Side-chain substitutions in a minibinder against DprA-like DNA processing chain A

The starting design is a 78-residue helical minibinder that sits against a mostly helical face of its target, DprA-like DNA processing chain A.

Target sequence: MRRVLITGSRVWKDRSLVWHALGIELQRSPNGLTVVHGACPYGGADDIADRWAWGMRQEGHNVVPEPHRADWESYGKAAGPIRNQLMVDLGADVCLAFPLGVSRGTRHCMAAAEKAGIPVINFGDRS

Starting design: MLSEREFLRLFAYVFLQFSVKAGLDPEELKKVEEEVFEKVDKLRKKGYSRKELKKLSYKYLGEAFDREVKEHKKREGL

Folding the sequences together gives this model.
């Protein structure tokens, strides 16, 4: 089952780009697709990907949302980076990235994925 | 009335059926998504059922993608 790691800005608005990128990965995934994301409570790329995954699942596709909430209560400022590293350590076949401007959390996750040998496709720096 | 959350899930699914084969660039995809979502979401707010919204999403996305693919080919000289 193919694992796609989503990372992106909590203010990412372009739903169509996230949906399209995920659709391409689903076409490549005859045995199903797991959508791994950071479960950002403020929306953005994580929320767009999660709604897409549930939409596909509701229509009978073998798509599994795998949210990973940061534990701010336990780790404070380190919660985001710890959660990002956990997602990378669990493994993924590809990372789809949607950074917007500085996007420190997103770029941290991208760098962690790169270091782990996970291919990263950056949709945000395309201008 | 279908919630915005459930409608987004439905619309994402229907959008996929067209987007992956259209060959459109990111700006063209965004244009179609925003245009059609706004149109069908107004009907959702008026109380249209999930079944009706799914059918209308297919209809309007089909029309919008067909238009944009033709315009894309004109711009590329295809």
């Amino acid at each position: 089952m193919r694992r796609v790691l989503i990372t992106g800005s909590r203010v990412w608005k372009d739903r169509s780009l996230v949906w399209h990128a995920l659709g391409i990965e689903l076409q490549r995934s005859p045995n199903g697709l797991t959508v791994v994301h950071g479960a950002c409570p403020y929306g953005g790329a994580d929320d767009i990907a999660d709604r897409w995954a549930w939409g596909m699942r509701q229509e009978g596709h073998n798509v599994v949302p795998e949210p990973h909430r940061a534990d701010w209560e336990s780790y404070g400022k380190a919660a985001g980076p710890i959660r990002n590293q956990l997602m990378v350590d669990l493994g993924a076949d590809v990372c789809l990235a949607f950074p917007l401007g500085v996007s420190r959390g997103t770029r941290h996750c991208m760098a962690a994925a790169e270091k782990a040998g996970i291919p990263v496709i950056n949709f945000g720096d395309r201008s | 009335m279908l919630s915005e959350r459930e409608f987004l899930r439905l619309f994402a699914y229907v959008f996929l059926q067209f987007s992956v084969k259209a060959g459109l660039d990111p700006e063209e995809l965004k244009k179609v998504e925003e245009e059609v979502f706004e149109k069908v979401d107004k009907l959702r707010k008026k109380g249209y059922s999930r079944k009706e919204l799914k059918k209308l999403s297919y209809k309007y996305l089909g029309e919008a993608f067909d238009r944009e693919v033709k315009e894309h080919k004109k711009r590329e000289g295809l």

Binder helix 1 lies across target Trp19, Arg51, Trp52 and Met56. Helix 2 meets the target between Asp14 and His20, and helix 3 reaches target Glu59. All structures and outcomes here are computed from models of the complex, not measured. Each mutant is made from and compared with the template, the best design so far.

1. Binder Glu33 forms a salt bridge with target Arg15 and rests against Ser16 and Trp19. What does Glu33 to Trp do? Result: Predicted affinity is lower. The mutant cannot be placed reliably on the target, but a neutral ring cannot keep the salt bridge, which probably contributes.

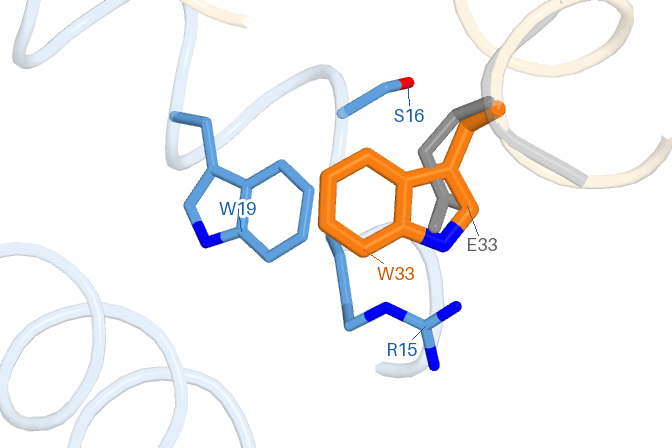
Glu33 to Trp, overlaid on the template's pose, with the old side chain gray, the new one orange, and target Arg15, Ser16 and Trp19 blue. In every panel, a dashed line is a polar contact in that particular model; only those that persist from model to model count as bonds in the text.

2. Binder Leu29, in helix 2, lies against target His20. How does Leu29 to Thr fare? Result: This mutant is expected to be a weaker binder. Its position is uncertain, though the shorter, more polar threonine may cover the histidine ring less well.

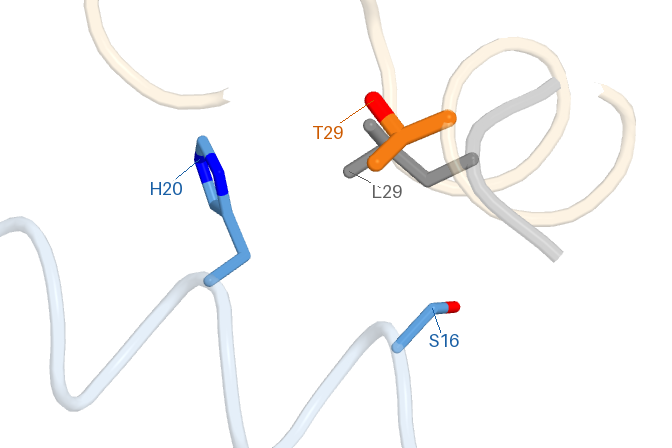
Leu29 to Thr beside target Ser16 and His20.

3. Binder Phe15 touches target Ser16 and Trp19, while binder Lys30 touches target Asp14 and makes a backbone hydrogen bond with Ser16. What follows from Phe15 to His together with Lys30 to Arg? Result: Predicted affinity is much lower, and no dependable arrangement emerges. Arginine preserves the charge, so the more polar ring at position 15 is a plausible cause, but the effects cannot be separated.

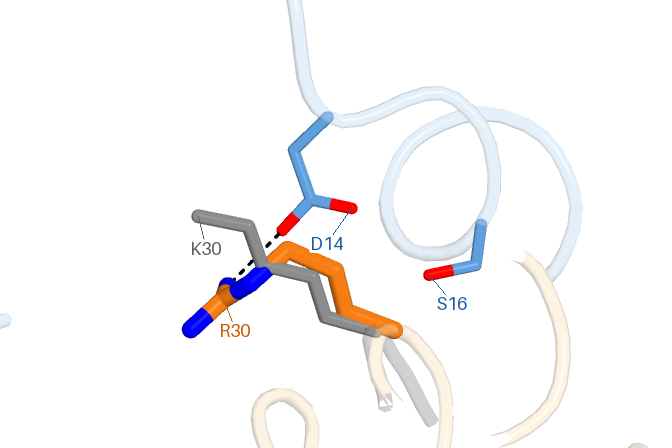
Lys30 to Arg beside target Asp14 and Ser16.

4. Binder Phe11 leans on target Trp19, and binder Leu29 on target His20. What happens with Phe11 to Asn plus Leu29 to Phe? Result: A much weaker binder is expected, with no trustworthy model of its contacts. Asparagine may give up aromatic packing, phenylalanine may crowd the histidine, or both.

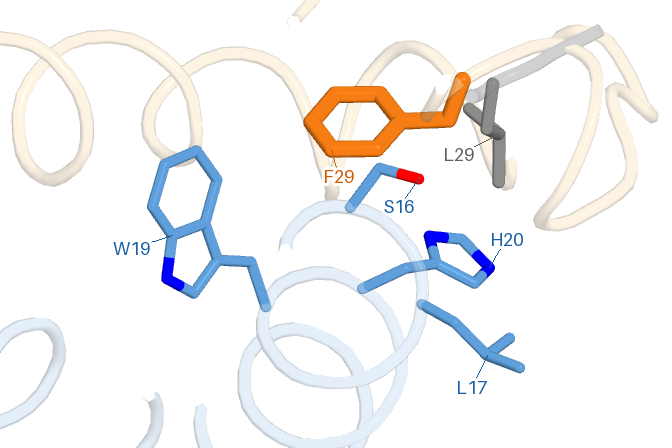
Leu29 to Phe, overlaid on the template's pose, near target Ser16, Leu17, Trp19 and His20.

5. The ring of binder Phe15, in helix 1, meets target Ser16 and Trp19. How does Phe15 to Ile compare? Result: Predicted affinity is far lower, and the binding geometry is unresolved. Isoleucine is also hydrophobic, so the size and flat shape of phenylalanine appear to matter.

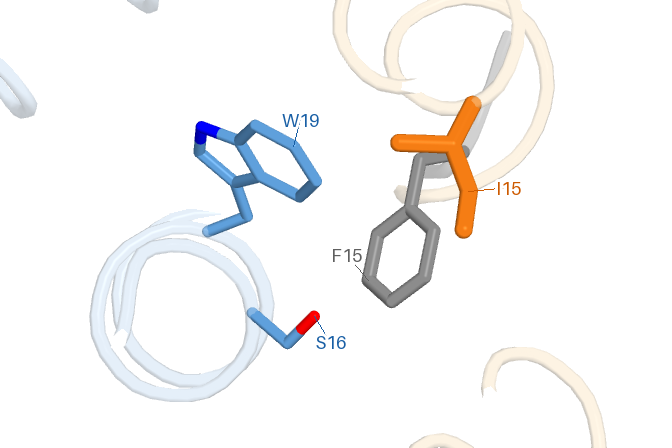
Phe15 to Ile beside target Ser16 and Trp19.

6. Binder Val20 sits against target Gly23 and Gln27. What is the effect of Val20 to Ala? Result: The mutant is expected to be a far weaker binder and has no reliable placement. Glycine leaves a shallow hollow on a helix, which valine may fill better than alanine.

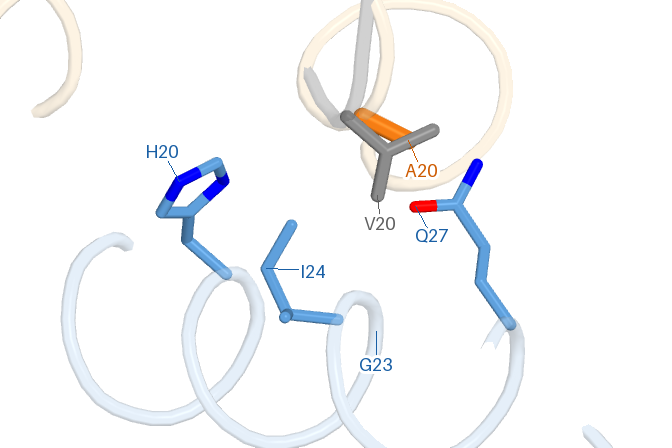
Val20 to Ala, overlaid on the template's pose, near target His20, Gly23, Ile24 and Gln27.

7. Binder Arg9 lies along target Arg51, Trp54 and Gly55, whereas binder Asp41 has no consistent target contact. What comes of Arg9 to Leu with Asp41 to Glu? Result: Predicted affinity is lower. The modelled complex is too uncertain for contacts to explain this, and neither substitution can be singled out.

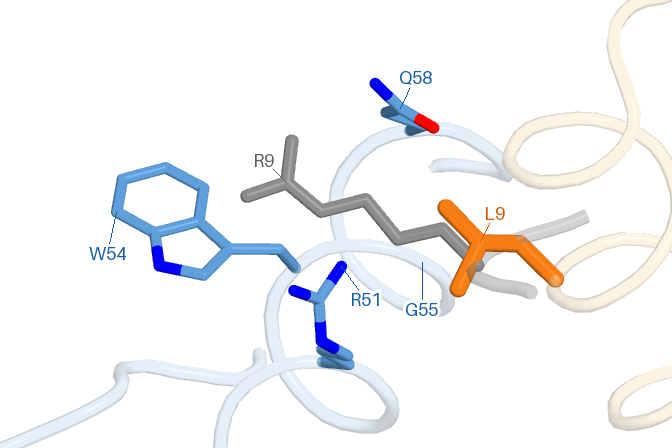
Arg9 to Leu beside target Arg51, Trp54, Gly55 and Gln58.

8. Binder Leu16, in helix 1, contacts target Gly23 and Met56. What does Leu16 to Val do? Result: Predicted affinity is much higher, and this mutant becomes the template. Val16 touches target Trp19 and Met56. Elsewhere, binder Ser19 gains packing and a hydrogen bond with target His20, and binder Phe37 reaches target Arg15. The shorter side chain probably lets the helices settle closer to the target.

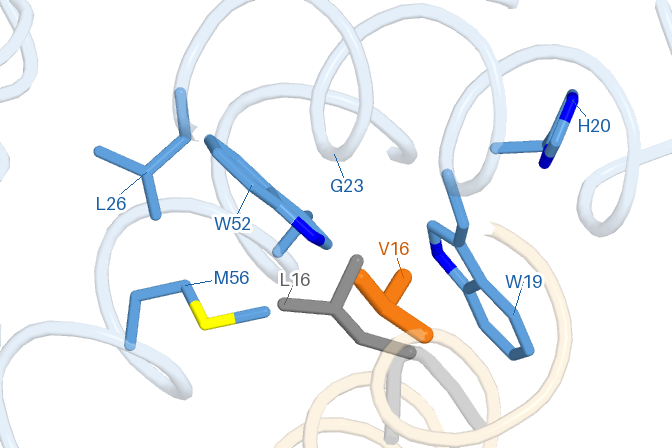
Leu16 to Val among target Trp19, His20, Gly23, Leu26, Trp52 and Met56.

9. Binder Arg9 touches target Arg51, Trp54 and Gly55, and binder Val20 now touches target Gly23, Ile24 and Gln27. How do Arg9 to His and Val20 to His fare together? Result: A much weaker binder is predicted. Binder His9 hydrogen-bonds to target Arg51 and Gln58 but leaves Gly55. Binder His20 hydrogen-bonds to target Gln27 but leaves Gly23 and Ile24. The lost packing may outweigh the new bonds, though each substitution's share is unknown.

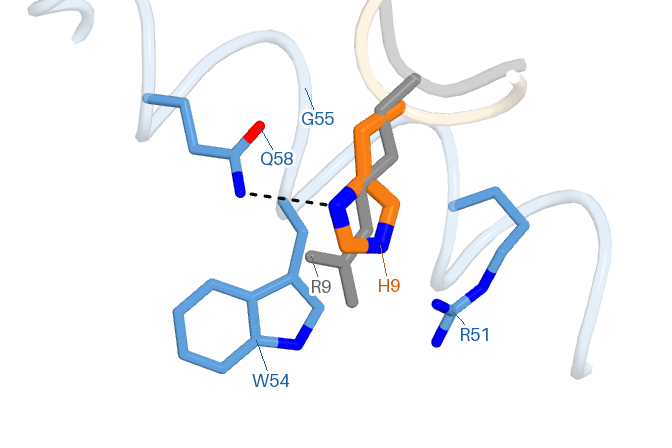
Arg9 to His beside target Arg51, Trp54, Gly55 and Gln58.

10. Binder Gln17, in helix 1, makes no lasting contact with the target. What happens with Gln17 to Arg? Result: Predicted affinity is lower. Arg17 only grazes target His61, and binder Val16 loses contact with target Met56. The long side chain may disturb neighbouring packing while adding little.

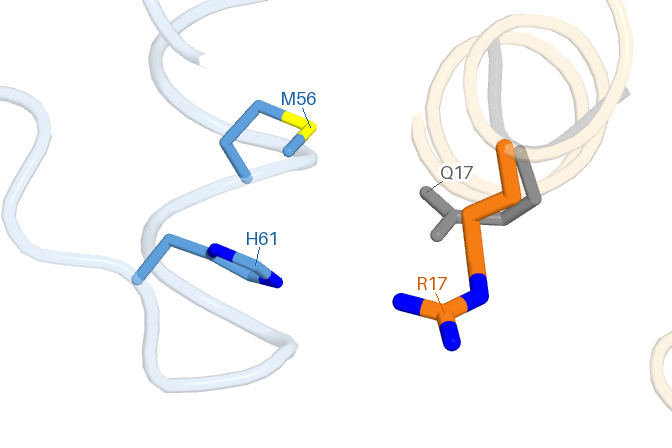
Gln17 to Arg near target Met56 and His61.

11. Binder Glu33 still pairs with target Arg15, beside Ser16 and Trp19. How does Glu33 to Phe compare? Result: This mutant is expected to be a much weaker binder, and its contacts cannot be assigned. Both aromatic replacements tried here remove the negative charge, suggesting that the salt bridge matters more than added bulk.

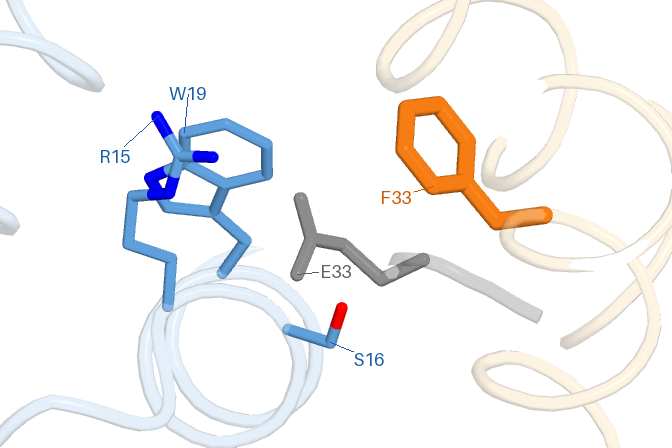
Glu33 to Phe beside target Arg15, Ser16 and Trp19.

12. Binder Arg9 rests on target Arg51, Trp54 and Gly55. What is the effect of Arg9 to Glu? Result: Predicted affinity is far higher, so Glu9 joins Val16 in the template. Glutamate keeps those contacts while adding a salt bridge with target Arg51 and a hydrogen bond to Gln58. Replacing a like charge with an opposite one is the likely reason.

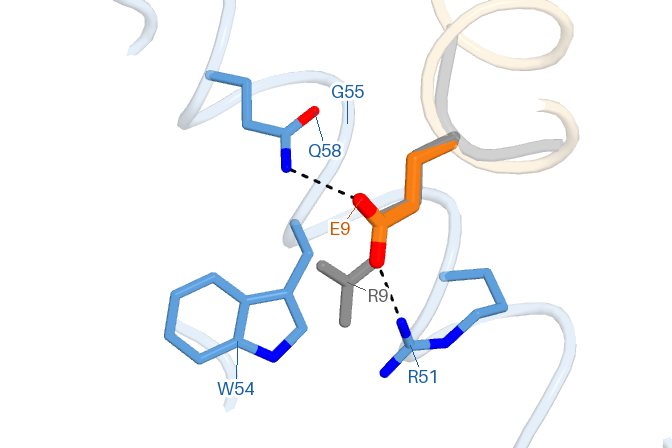
Arg9 to Glu beside target Arg51, Trp54, Gly55 and Gln58.

13. Binder Glu9 engages target Arg51, Trp54, Gly55 and Gln58. What follows from Glu9 to Pro? Result: A weaker binder is expected. Pro9 touches only target Arg51, binder Ala12 loses target Trp52, and binder Val16 loses target Met56. Proline lacks both the charge and a backbone amide hydrogen, so it may distort helix 1 as well as remove the salt bridge.

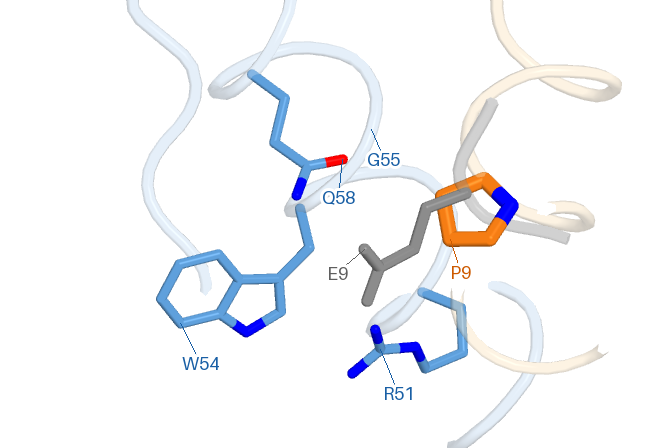
Glu9 to Pro beside target Arg51, Trp54, Gly55 and Gln58.

14. Binder Leu8 contacts target Arg15 and Trp19, and binder Val16 contacts target Trp19 and Met56. What comes of Leu8 to Glu with Val16 to Thr? Result: Predicted affinity is higher, and both substitutions enter the template. Glu8 forms salt bridges with target Arg15 and Arg51 while still touching Trp19. Thr16, similar to valine in shape, hydrogen-bonds to target Trp52. Binder Arg5 gains a salt bridge with target Asp50, although packing is lost between binder Glu9 and target Gly55 and between binder Glu33 and target Arg15. The polar gains probably outweigh these losses, but neither substitution can be credited alone.

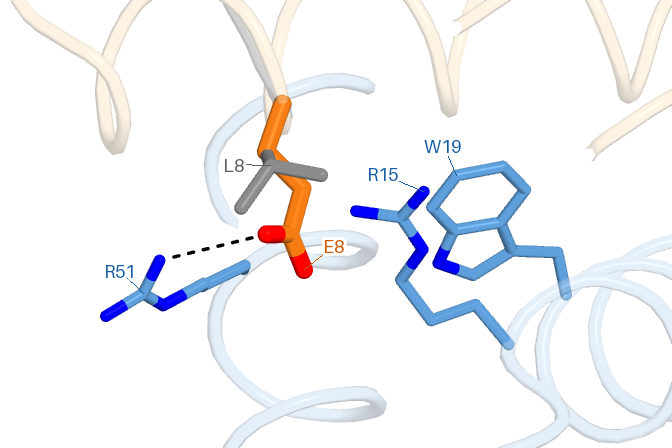
Leu8 to Glu beside target Arg15, Trp19 and Arg51.

15. Binder Pro26, in helix 2, touches target Leu17. How does Pro26 to Asp fare? Result: Predicted affinity is essentially unchanged, and the template keeps proline. Asp26 retains the contact and adds a salt bridge with target Arg126. That pair may be too exposed to water to contribute much.

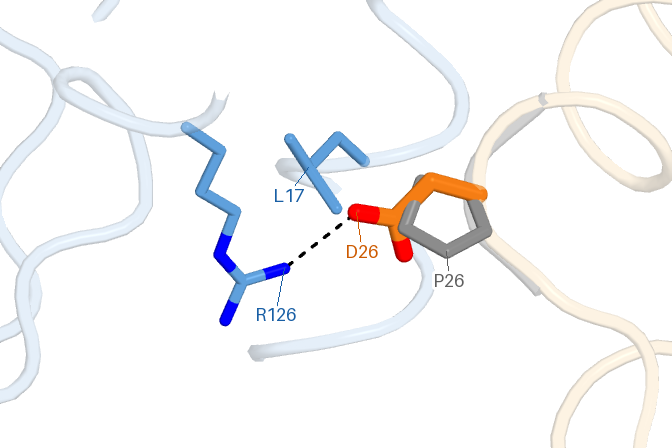
Pro26 to Asp beside target Leu17 and Arg126.

16. Binder Tyr13 lies against target Met56, Glu59 and His61. What does Tyr13 to Ile do? Result: The mutant is expected to be a weaker binder. Ile13 touches target Gly55, Met56 and Glu59 but misses His61. Binder Glu33 regains packing with target Arg15, but binder Glu8 loses packing with target Arg51, and binder Glu9 loses target Trp54 and its hydrogen bond to Gln58. The tyrosine ring may help hold helix 1 in position.

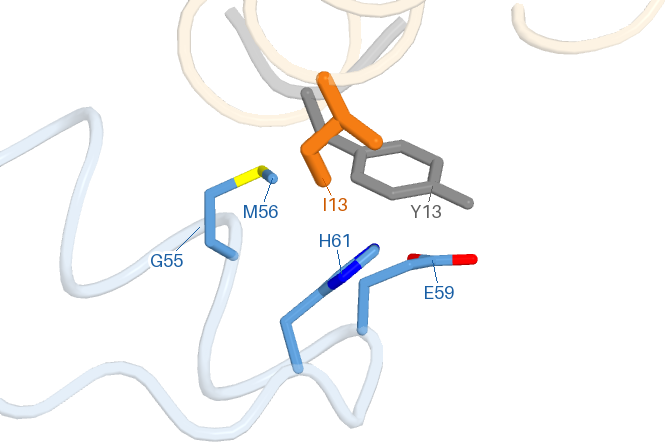
Tyr13 to Ile beside target Gly55, Met56, Glu59 and His61.

The best design overall is mutant 14, which is expected to be a much stronger binder than the starting design. It carries Leu8 to Glu, Arg9 to Glu and Leu16 to Thr, the last by way of valine.

Final design: MLSEREFEELFAYVFTQFSVKAGLDPEELKKVEEEVFEKVDKLRKKGYSRKELKKLSYKYLGEAFDREVKEHKKREGL

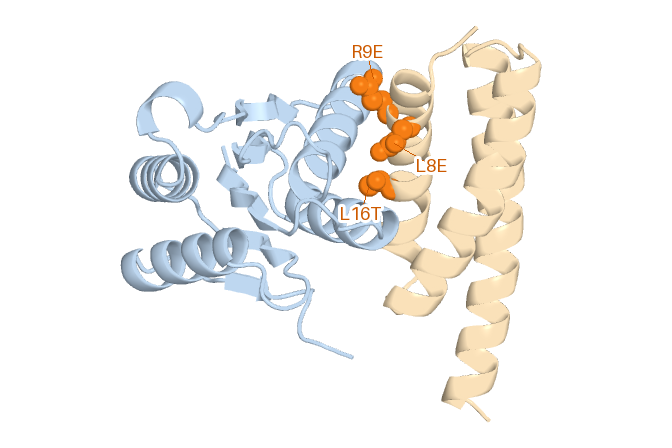
The final complex, with the target pale blue, the binder pale orange and the side chains that differ from the start as orange spheres.

The predictions favor acidic side chains facing target Arg15 and Arg51. Single substitutions support glutamate at binder positions 9 and 33, while Glu8 is supported only together with Thr16. In the final model, binder Glu8 and Glu33 supply the salt bridges to these arginines, and Glu9 lies against target Arg51 and hydrogen-bonds to Gln58.

They also favor a close fit: a compact, branched valine or threonine at binder position 16, valine at 20, leucine at 29, and aromatic rings at Tyr13 and Phe15. Binder Phe11, which shares target Trp19 with Phe15, is probably worth keeping, though it is never changed alone. The changes to avoid in the binder are aromatics at 33, proline at 9, arginine at 17, and smaller side chains at 13, 15, 20 and 29.